The target was the PTS sugar transporter subunit IIA from a Deltaproteobacteria bacterium.

Target sequence: MEICKELDTDRIFLNVPLTDKDAVLRFAAEAFAAGGIVADADKLYEGMVEREETMSTGIGKGLAIPHSASPDTKYPAVLVIRLAEPLDYDAIDGVPVGVVVALVAPEHDPDLHLQMLAHLARLCQHSDFMKTVQSSEDPERLLEKIRRIEEQIVFP

Starting minibinder: MNVKKFIKRVKKRLMKKVREGKYDAIKVAIVLVLLKEAANLLQPQGNPSEELVESFNQTLKDAIKEYGVDYDEFKKIVDEVIEELANE

Modelled complex:
């Protein structure tokens, strides 16, 4: 189970000028749809909003991991957003969010969904992860660096 | 069951332990995000298979152990919240 197999340079967005949590969720849903991952951006957006209303995915230190299931996709997909300016995301530690790692997973495979979310959280909590995303100016180099971090987790 | 209400109550109890210095806030947040999604994924199943339920329980247990949350305390909190909601 590897996050980097479900992440593509076309789904790495750097210095994105968004102003609030709602704009982040809509951007992520629209980006997945534009990439052909889901057919219905509005439904994906609504699923992410519902999960955020249940409890914020701003898990601390400037990171959020919004997520939803979709009936439209056969495989999970991940995207990375580095915001131009950190914004209020109702994170558990009150710190503004500057990095968003979004996950969509197939609705028909809820086991895969939960396992992917758990692994994503592990990757994002690695001590080098946030520094790597915040310092990179090249999506291809960033993806390669994230892959190296993930290898340390997968092959302990 | 109302997942939003369930998670809010579990969160309240775990965050009390965080304020008391027992647990790290970020690690509790991760456990709560996983618990929330497990509840969201099981709710539409109606009658989920034993295999699915066991897989979810194992994923949560591994996360709870990894992030330093006492599993027995977590389970007690969850069970108490479920009982509270059943009596409302």
């Amino acid at each position: 189970m590897e996050i980097c197999k479900e992440l593509d340079t076309d789904r790495i967005f750097l210095n994105v000028p968004l102003t609030d949590k709602d704009a982040v969720l809509r951007f992520a849903a629209e980006a997945f749809a534009a990439g052909g991952i889901v057919a219905d951006a509005d439904k994906l957006y609504e699923g992410m909003v519902e999960r955020e209303e249940t409890m914020s995915t701003g898990i601390g230190k400037g990171l959020a991991i919004p997520h939803s299931a979709s009936p439209d996709t056969k495989y999970p997909a991940v995207l990375v957003i580095r915001l131009a300016e950190p914004l209020d995301y109702d994170a558990i530690d009150g710190v503004p969010v500057g990095v968003v790692v979004a996950l969509v997973a197939p609705e028909h495979d809820p086991d895969l969904h939960l396992q992917m979310l758990a692994h994503l959280a592990r990757l994002c909590q690695h001590s080098d992860f946030m520094k790597t995303v915040q310092s990179s100016e090249d999506p291809e180099r960033l993806l390669e660096k994230i892959r190296r971090i993930e290898e340390q987790i997968v092959f302990p | 069951m109302n997942v939003k209400k369930f998670i809010k109550r579990v969160k309240k109890r775990l965050m009390k332990k965080v304020r008391e210095g027992k647990y790290d806030a970020i690690k509790v947040a991760i456990v709560l995000v996983l618990l929330k999604e497990a509840a969201n994924l099981l709710q539409p199943q109606g009658n989920p298979s034993e295999e699915l339920v066991e897989s979810f329980n194992q994923t949560l247990k591994d996360a709870i152990k990894e992030y330093g949350v006492d599993y027995d305390e977590f389970k007690k909190i969850v069970d108490e919240v479920i009982e509270e909601l059943a009596n409302e």

All structures and binding effects here were computed, and none was tested by experiment.

The first trial, I30K, replaced a binder isoleucine that lay against the target's Ile59 and Gln125. The predicted loss was large. The binder could no longer be placed reliably, perhaps because a charge was poorly tolerated beside the target's nonpolar Ile59.

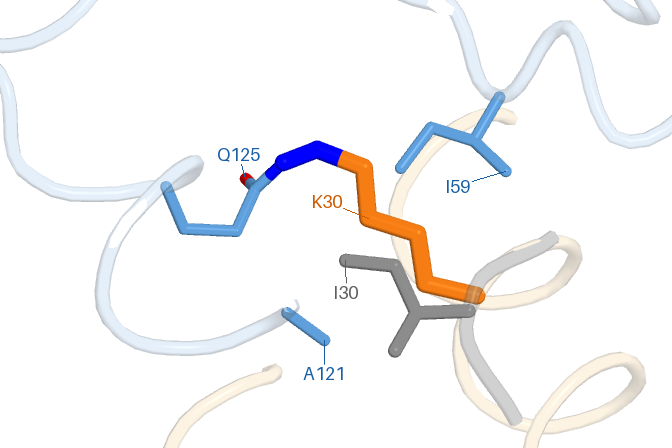
I30K, with the old side chain in gray, the new one in orange, and target residues Ile59, Ala121 and Gln125 in blue. The close-ups each come from a single predicted structure, whose polar contacts are dashed; only those that persist from model to model count as bonds in the text.

Again from the starting design, V3S changed a valine that grazed target Thr54, and L52K a leucine resting on target Pro110 and Asp111. The pair came out far behind in the prediction. Binder Ser3 made no lasting contact, and Lys52 only brushed target His108. Losing the leucine's packing was a plausible cause, though neither mutation was tested alone.

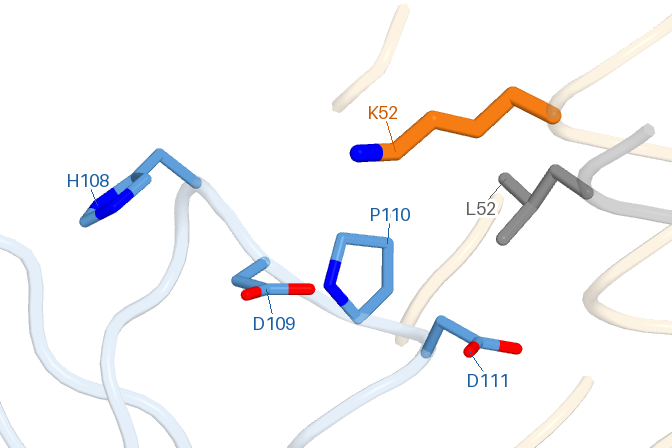
L52K beside target His108, Asp109, Pro110 and Asp111.

Next came I26V, where the isoleucine touched target Gly60 and Lys61, and F56H, where the phenylalanine met target Pro110, Asp111 and Leu114. Predicted binding was essentially unchanged, and neither was kept. Both replacements held the same partners, suggesting some tolerance at these positions.

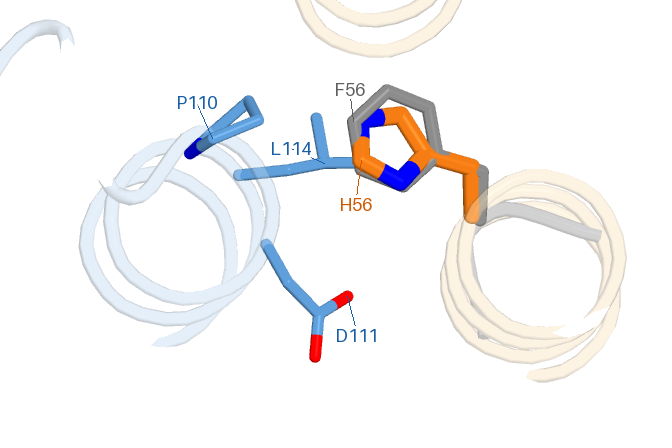
F56H with target Pro110, Asp111 and Leu114.

The following trial combined K4R, L34F and E37K. Binder Lys4 had touched target Thr54, and Leu34 target Leu117 and Ala118. Binder Glu37 had nestled against the target's His113 and Leu117, with a salt bridge to Arg51 and a hydrogen bond to His67. This design scored far below the start, with no dependable bound arrangement. A positive charge facing target Arg51 was the likeliest problem, but the other mutations may have contributed.

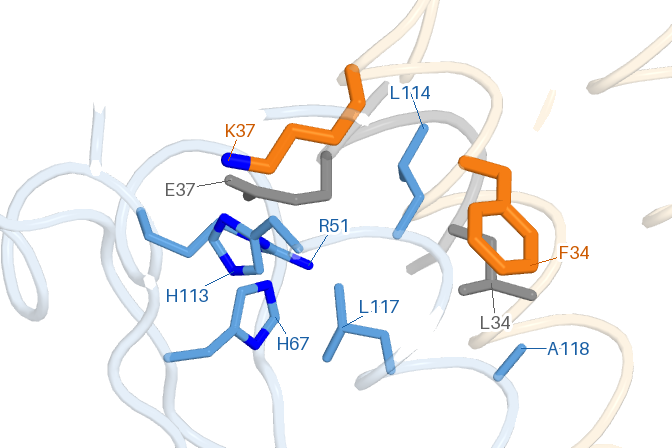
E37K and L34F among target Arg51, His67, His113, Leu117 and Ala118.

K4M revisited the lysine on target Thr54, while Y67E replaced a tyrosine skimming target Ala121 and Arg122. Together they were predicted to impair binding. Binder Met4 kept its contact, and Glu67 and Lys27 gained hydrogen bonds to target Gln125, but binder Glu37 lost its packing against target His113. The new bonds may have offered little, since polar groups give up water to form them.

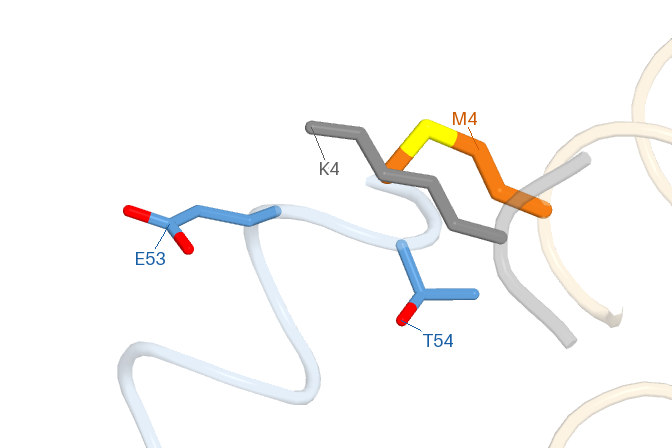
K4M near target Glu53 and Thr54.

E37W then replaced the glutamate paired with target Arg51, and L41I a leucine spanning target Pro110, His113 and Leu114. The result was a large predicted loss. Binder Trp37 packed broadly and hydrogen-bonded to the backbone of target Pro110, the only partner Ile41 retained. Bulk apparently could not make up for the missing salt bridge, histidine bond and leucine packing.

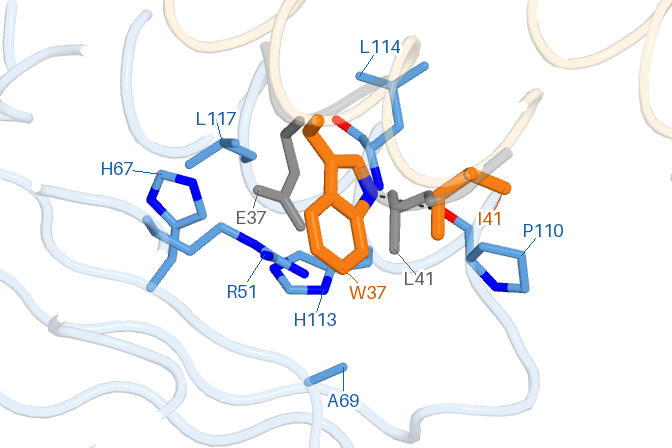
E37W and L41I with target Arg51, His67, Pro110, His113 and Leu114.

A25I enlarged an alanine in the binder's second helix that scarcely reached target Ile92. It scored above the start and became the best design so far. Binder Ile25 now packed against Ile92, so the benefit probably came from burying more nonpolar surface on that target loop.

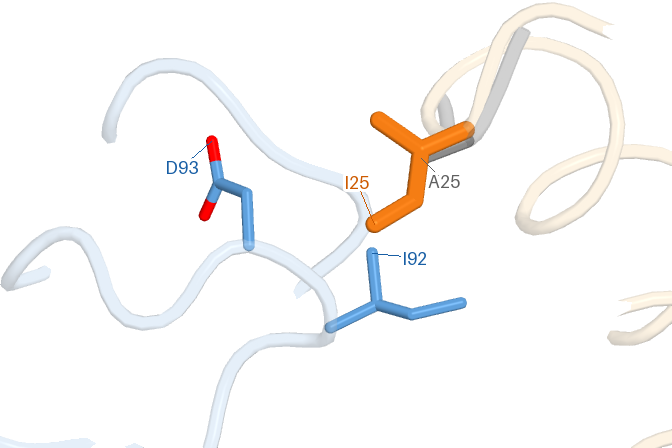
A25I beside target Ile92 and Asp93.

On that background, N40F replaced an asparagine just brushing target Arg51 and Thr54, and T59V a threonine against target Leu114. This brought a predicted gain, and both were carried forward. Binder Phe40 lay across target Glu50, Arg51 and Thr54, while Val59 gave target Leu114 a fully nonpolar neighbor. Either could have helped. Nearby, binder Lys11 reached target Met55, binder Lys36 shifted its packing from Met55 to Arg51, and binder Phe56 left target Asp111.

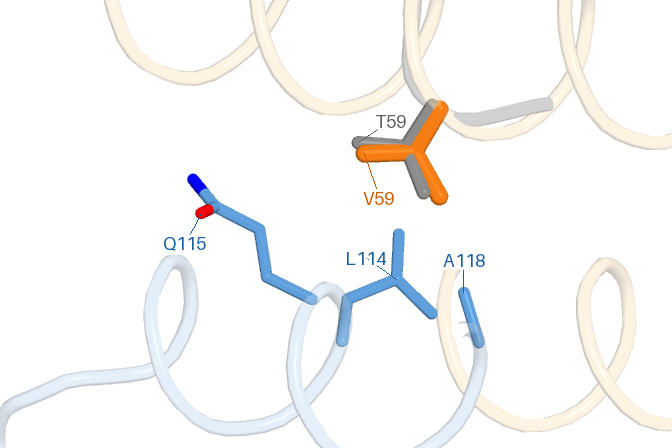
T59V with target Leu114, Gln115 and Ala118.

N57A, I64A and K76S altered residues in the binder's third and fourth helices that had no regular contact with the target. They came out ahead in the prediction and joined the best design so far. The new side chains also stayed off the target. Binder Lys36 regained its packing on target Met55, but the contacts offered no direct explanation.

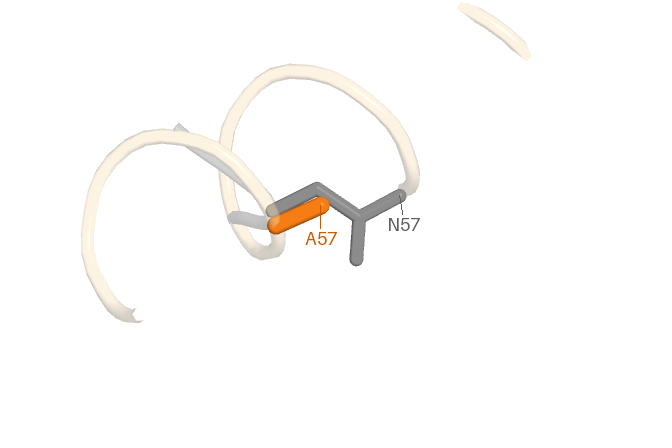
N57A, with no target residue close enough to draw.

F56M exchanged the ring lying on target Pro110 and Leu114 for a flexible chain. The prediction hardly moved, so phenylalanine stayed. Methionine covered the same residues, implying that an aromatic ring was not essential.

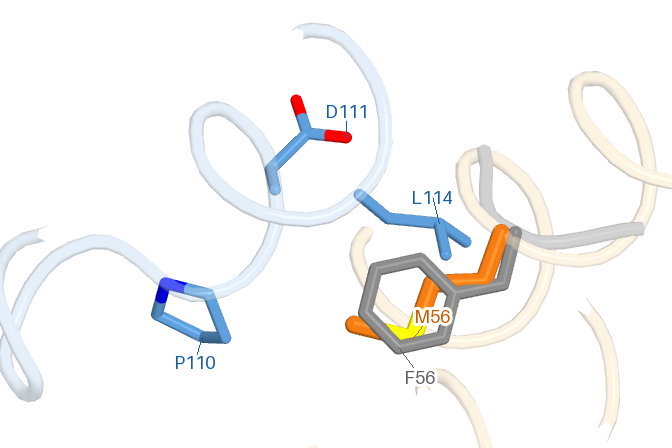
F56M near target Pro110, Asp111 and Leu114.

Another trial joined K11W, I25Y and F56V. The old residues had touched, respectively, the target's Met55, Ile92, and both Pro110 and Leu114. The combination scored below the best design so far. Binder Trp11 kept its partner and Tyr25 added a hydrogen bond to the backbone of target Ile92, but Val56 missed target Pro110. Contacts with target Met55, Ile59 and Gly60 also thinned. Valine may have been too short, or the new rings may have displaced their neighbors.

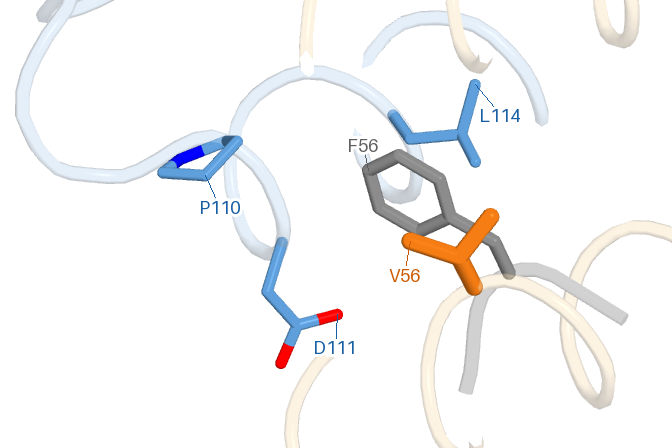
F56V beside target Pro110, Asp111 and Leu114.

L34Y changed only the leucine seated on target Leu117 and Ala118. It was predicted to impair binding. The tyrosine reached target Ala121 and hydrogen-bonded to the backbone of Ala118, but gave up Leu117. A compact nonpolar side chain seemed to suit this target helix better.

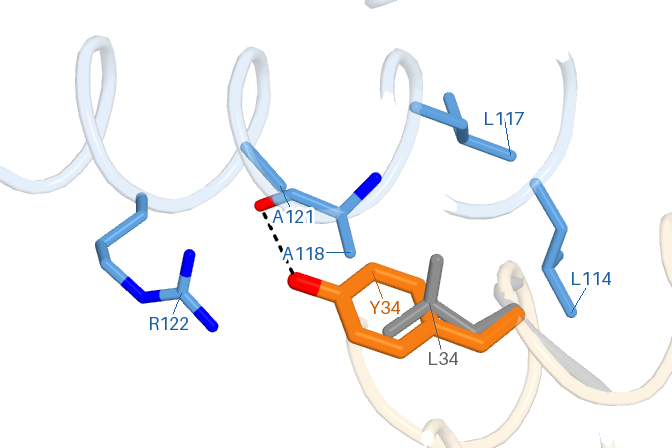
L34Y along target Leu117, Ala118 and Ala121.

That leucine changed again in L34F, alongside E37D, which shortened the glutamate then bonded to target Arg51, His67 and His113. The pair came out far behind in the prediction. Binder Phe34 kept the leucine's partners and added target Ala121. Binder Asp37 preserved the salt bridge and the bond to His113, but not the hydrogen bond to His67, and binder Ala29 lost target Ile59. Shorter reach, ring bulk or both could have been responsible.

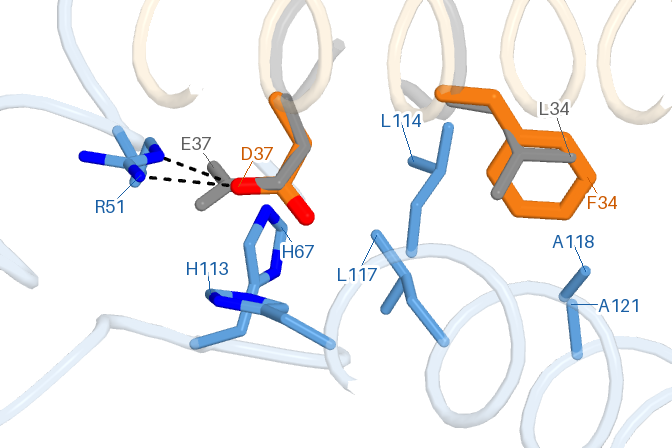
E37D and L34F among target Arg51, His67, His113, Leu117 and Ala121.

Y67Q replaced the tyrosine at the fringe of target Ala121, Arg122 and Gln125. It scored about level with the best design so far and was not adopted. The glutamine hydrogen-bonded to target Gln125, perhaps merely replacing a bond to water.

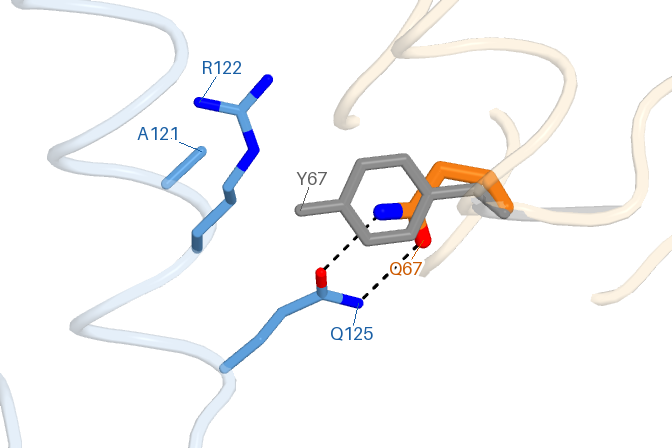
Y67Q near target Ala121, Arg122 and Gln125.

I26P, L41I and S55P arrived together. The isoleucine had rested on target Gly60 and Lys61, the leucine on target Pro110, His113 and Leu114, and the serine had hydrogen-bonded to target Asp111. A large predicted loss followed. Binder Pro26 kept only target Lys61, Ile41 kept only target Pro110, and the serine's bond vanished. Despite new contacts elsewhere, binder Ala38 and Leu52 also lost their packing. The prolines may have distorted their helices, although L41I could have shared the blame.

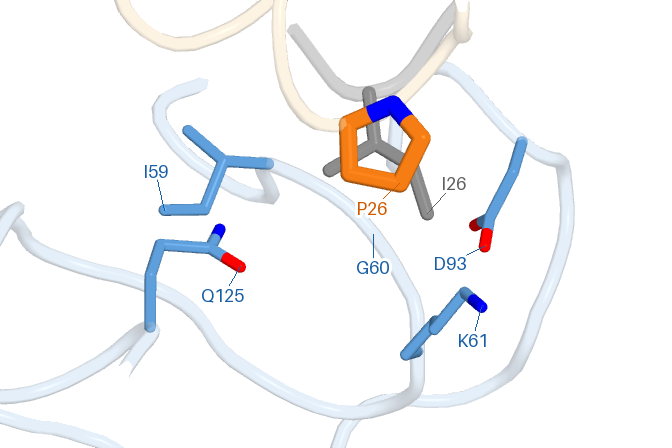
I26P beside target Ile59, Gly60 and Lys61.

K11N, L41M and L52F replaced the lysine on target Met55, the leucine across target Pro110, His113 and Leu114, and the leucine on target Pro110 and Asp111. They were predicted to impair binding greatly. Binder Met41 held its partners, but Asn11 disengaged and Phe52 lost target Asp111. Binder Ala29 and Lys36 also stopped packing on target Ile59 and Met55, respectively. These scattered losses may have added up.

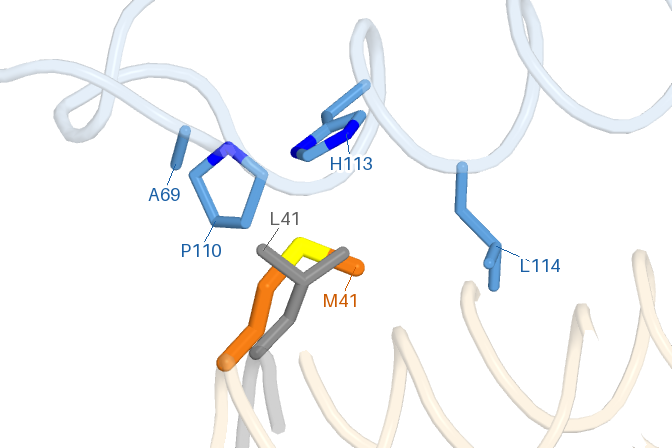
L41M with target Ala69, Pro110, His113 and Leu114.

The best design overall carried A25I, N40F, N57A, T59V, I64A and K76S. It scored far above the start, with a confidently predicted interface.

Final sequence: MNVKKFIKRVKKRLMKKVREGKYDIIKVAIVLVLLKEAAFLLQPQGNPSEELVESFAQVLKDAAKEYGVDYDEFKSIVDEVIEELANE

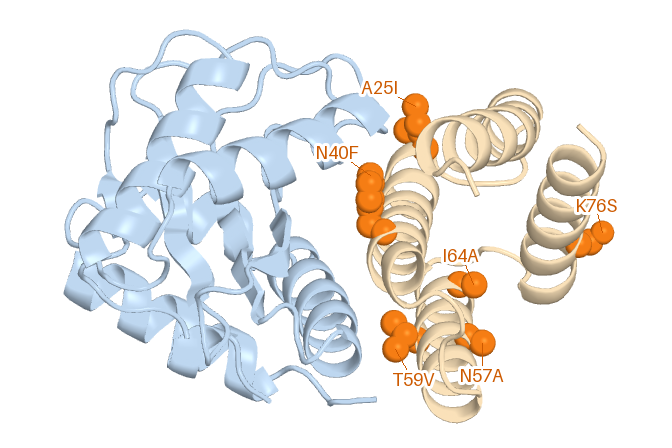
The final complex, with the target pale blue, the binder pale orange, and side chains that differ from the start as orange spheres.

The predictions favored a binder whose second helix carried most of the interface, with glutamate at position 37 reaching the target's Arg51, His67 and His113. Around it they favored nonpolar packing: binder Ile25 on target Ile92, Ile30 on target Ile59, Leu34 on target Leu117 and Ala118, and Leu41 and Leu52 around target Pro110, though those last two were only tested in combinations. Binder Phe40 and Val59 were favored as a pair. Binder Lys36, never varied, bonded to the target backbone at Arg51 and Met55.

Binder position 56 tolerated methionine or histidine, and an added hydrogen bond from position 67 brought no clear benefit. The predictions argued against lysine at binder position 30 and tyrosine at 34, and against combinations that replaced Glu37, disturbed the interface leucines or put proline into the contacting helices.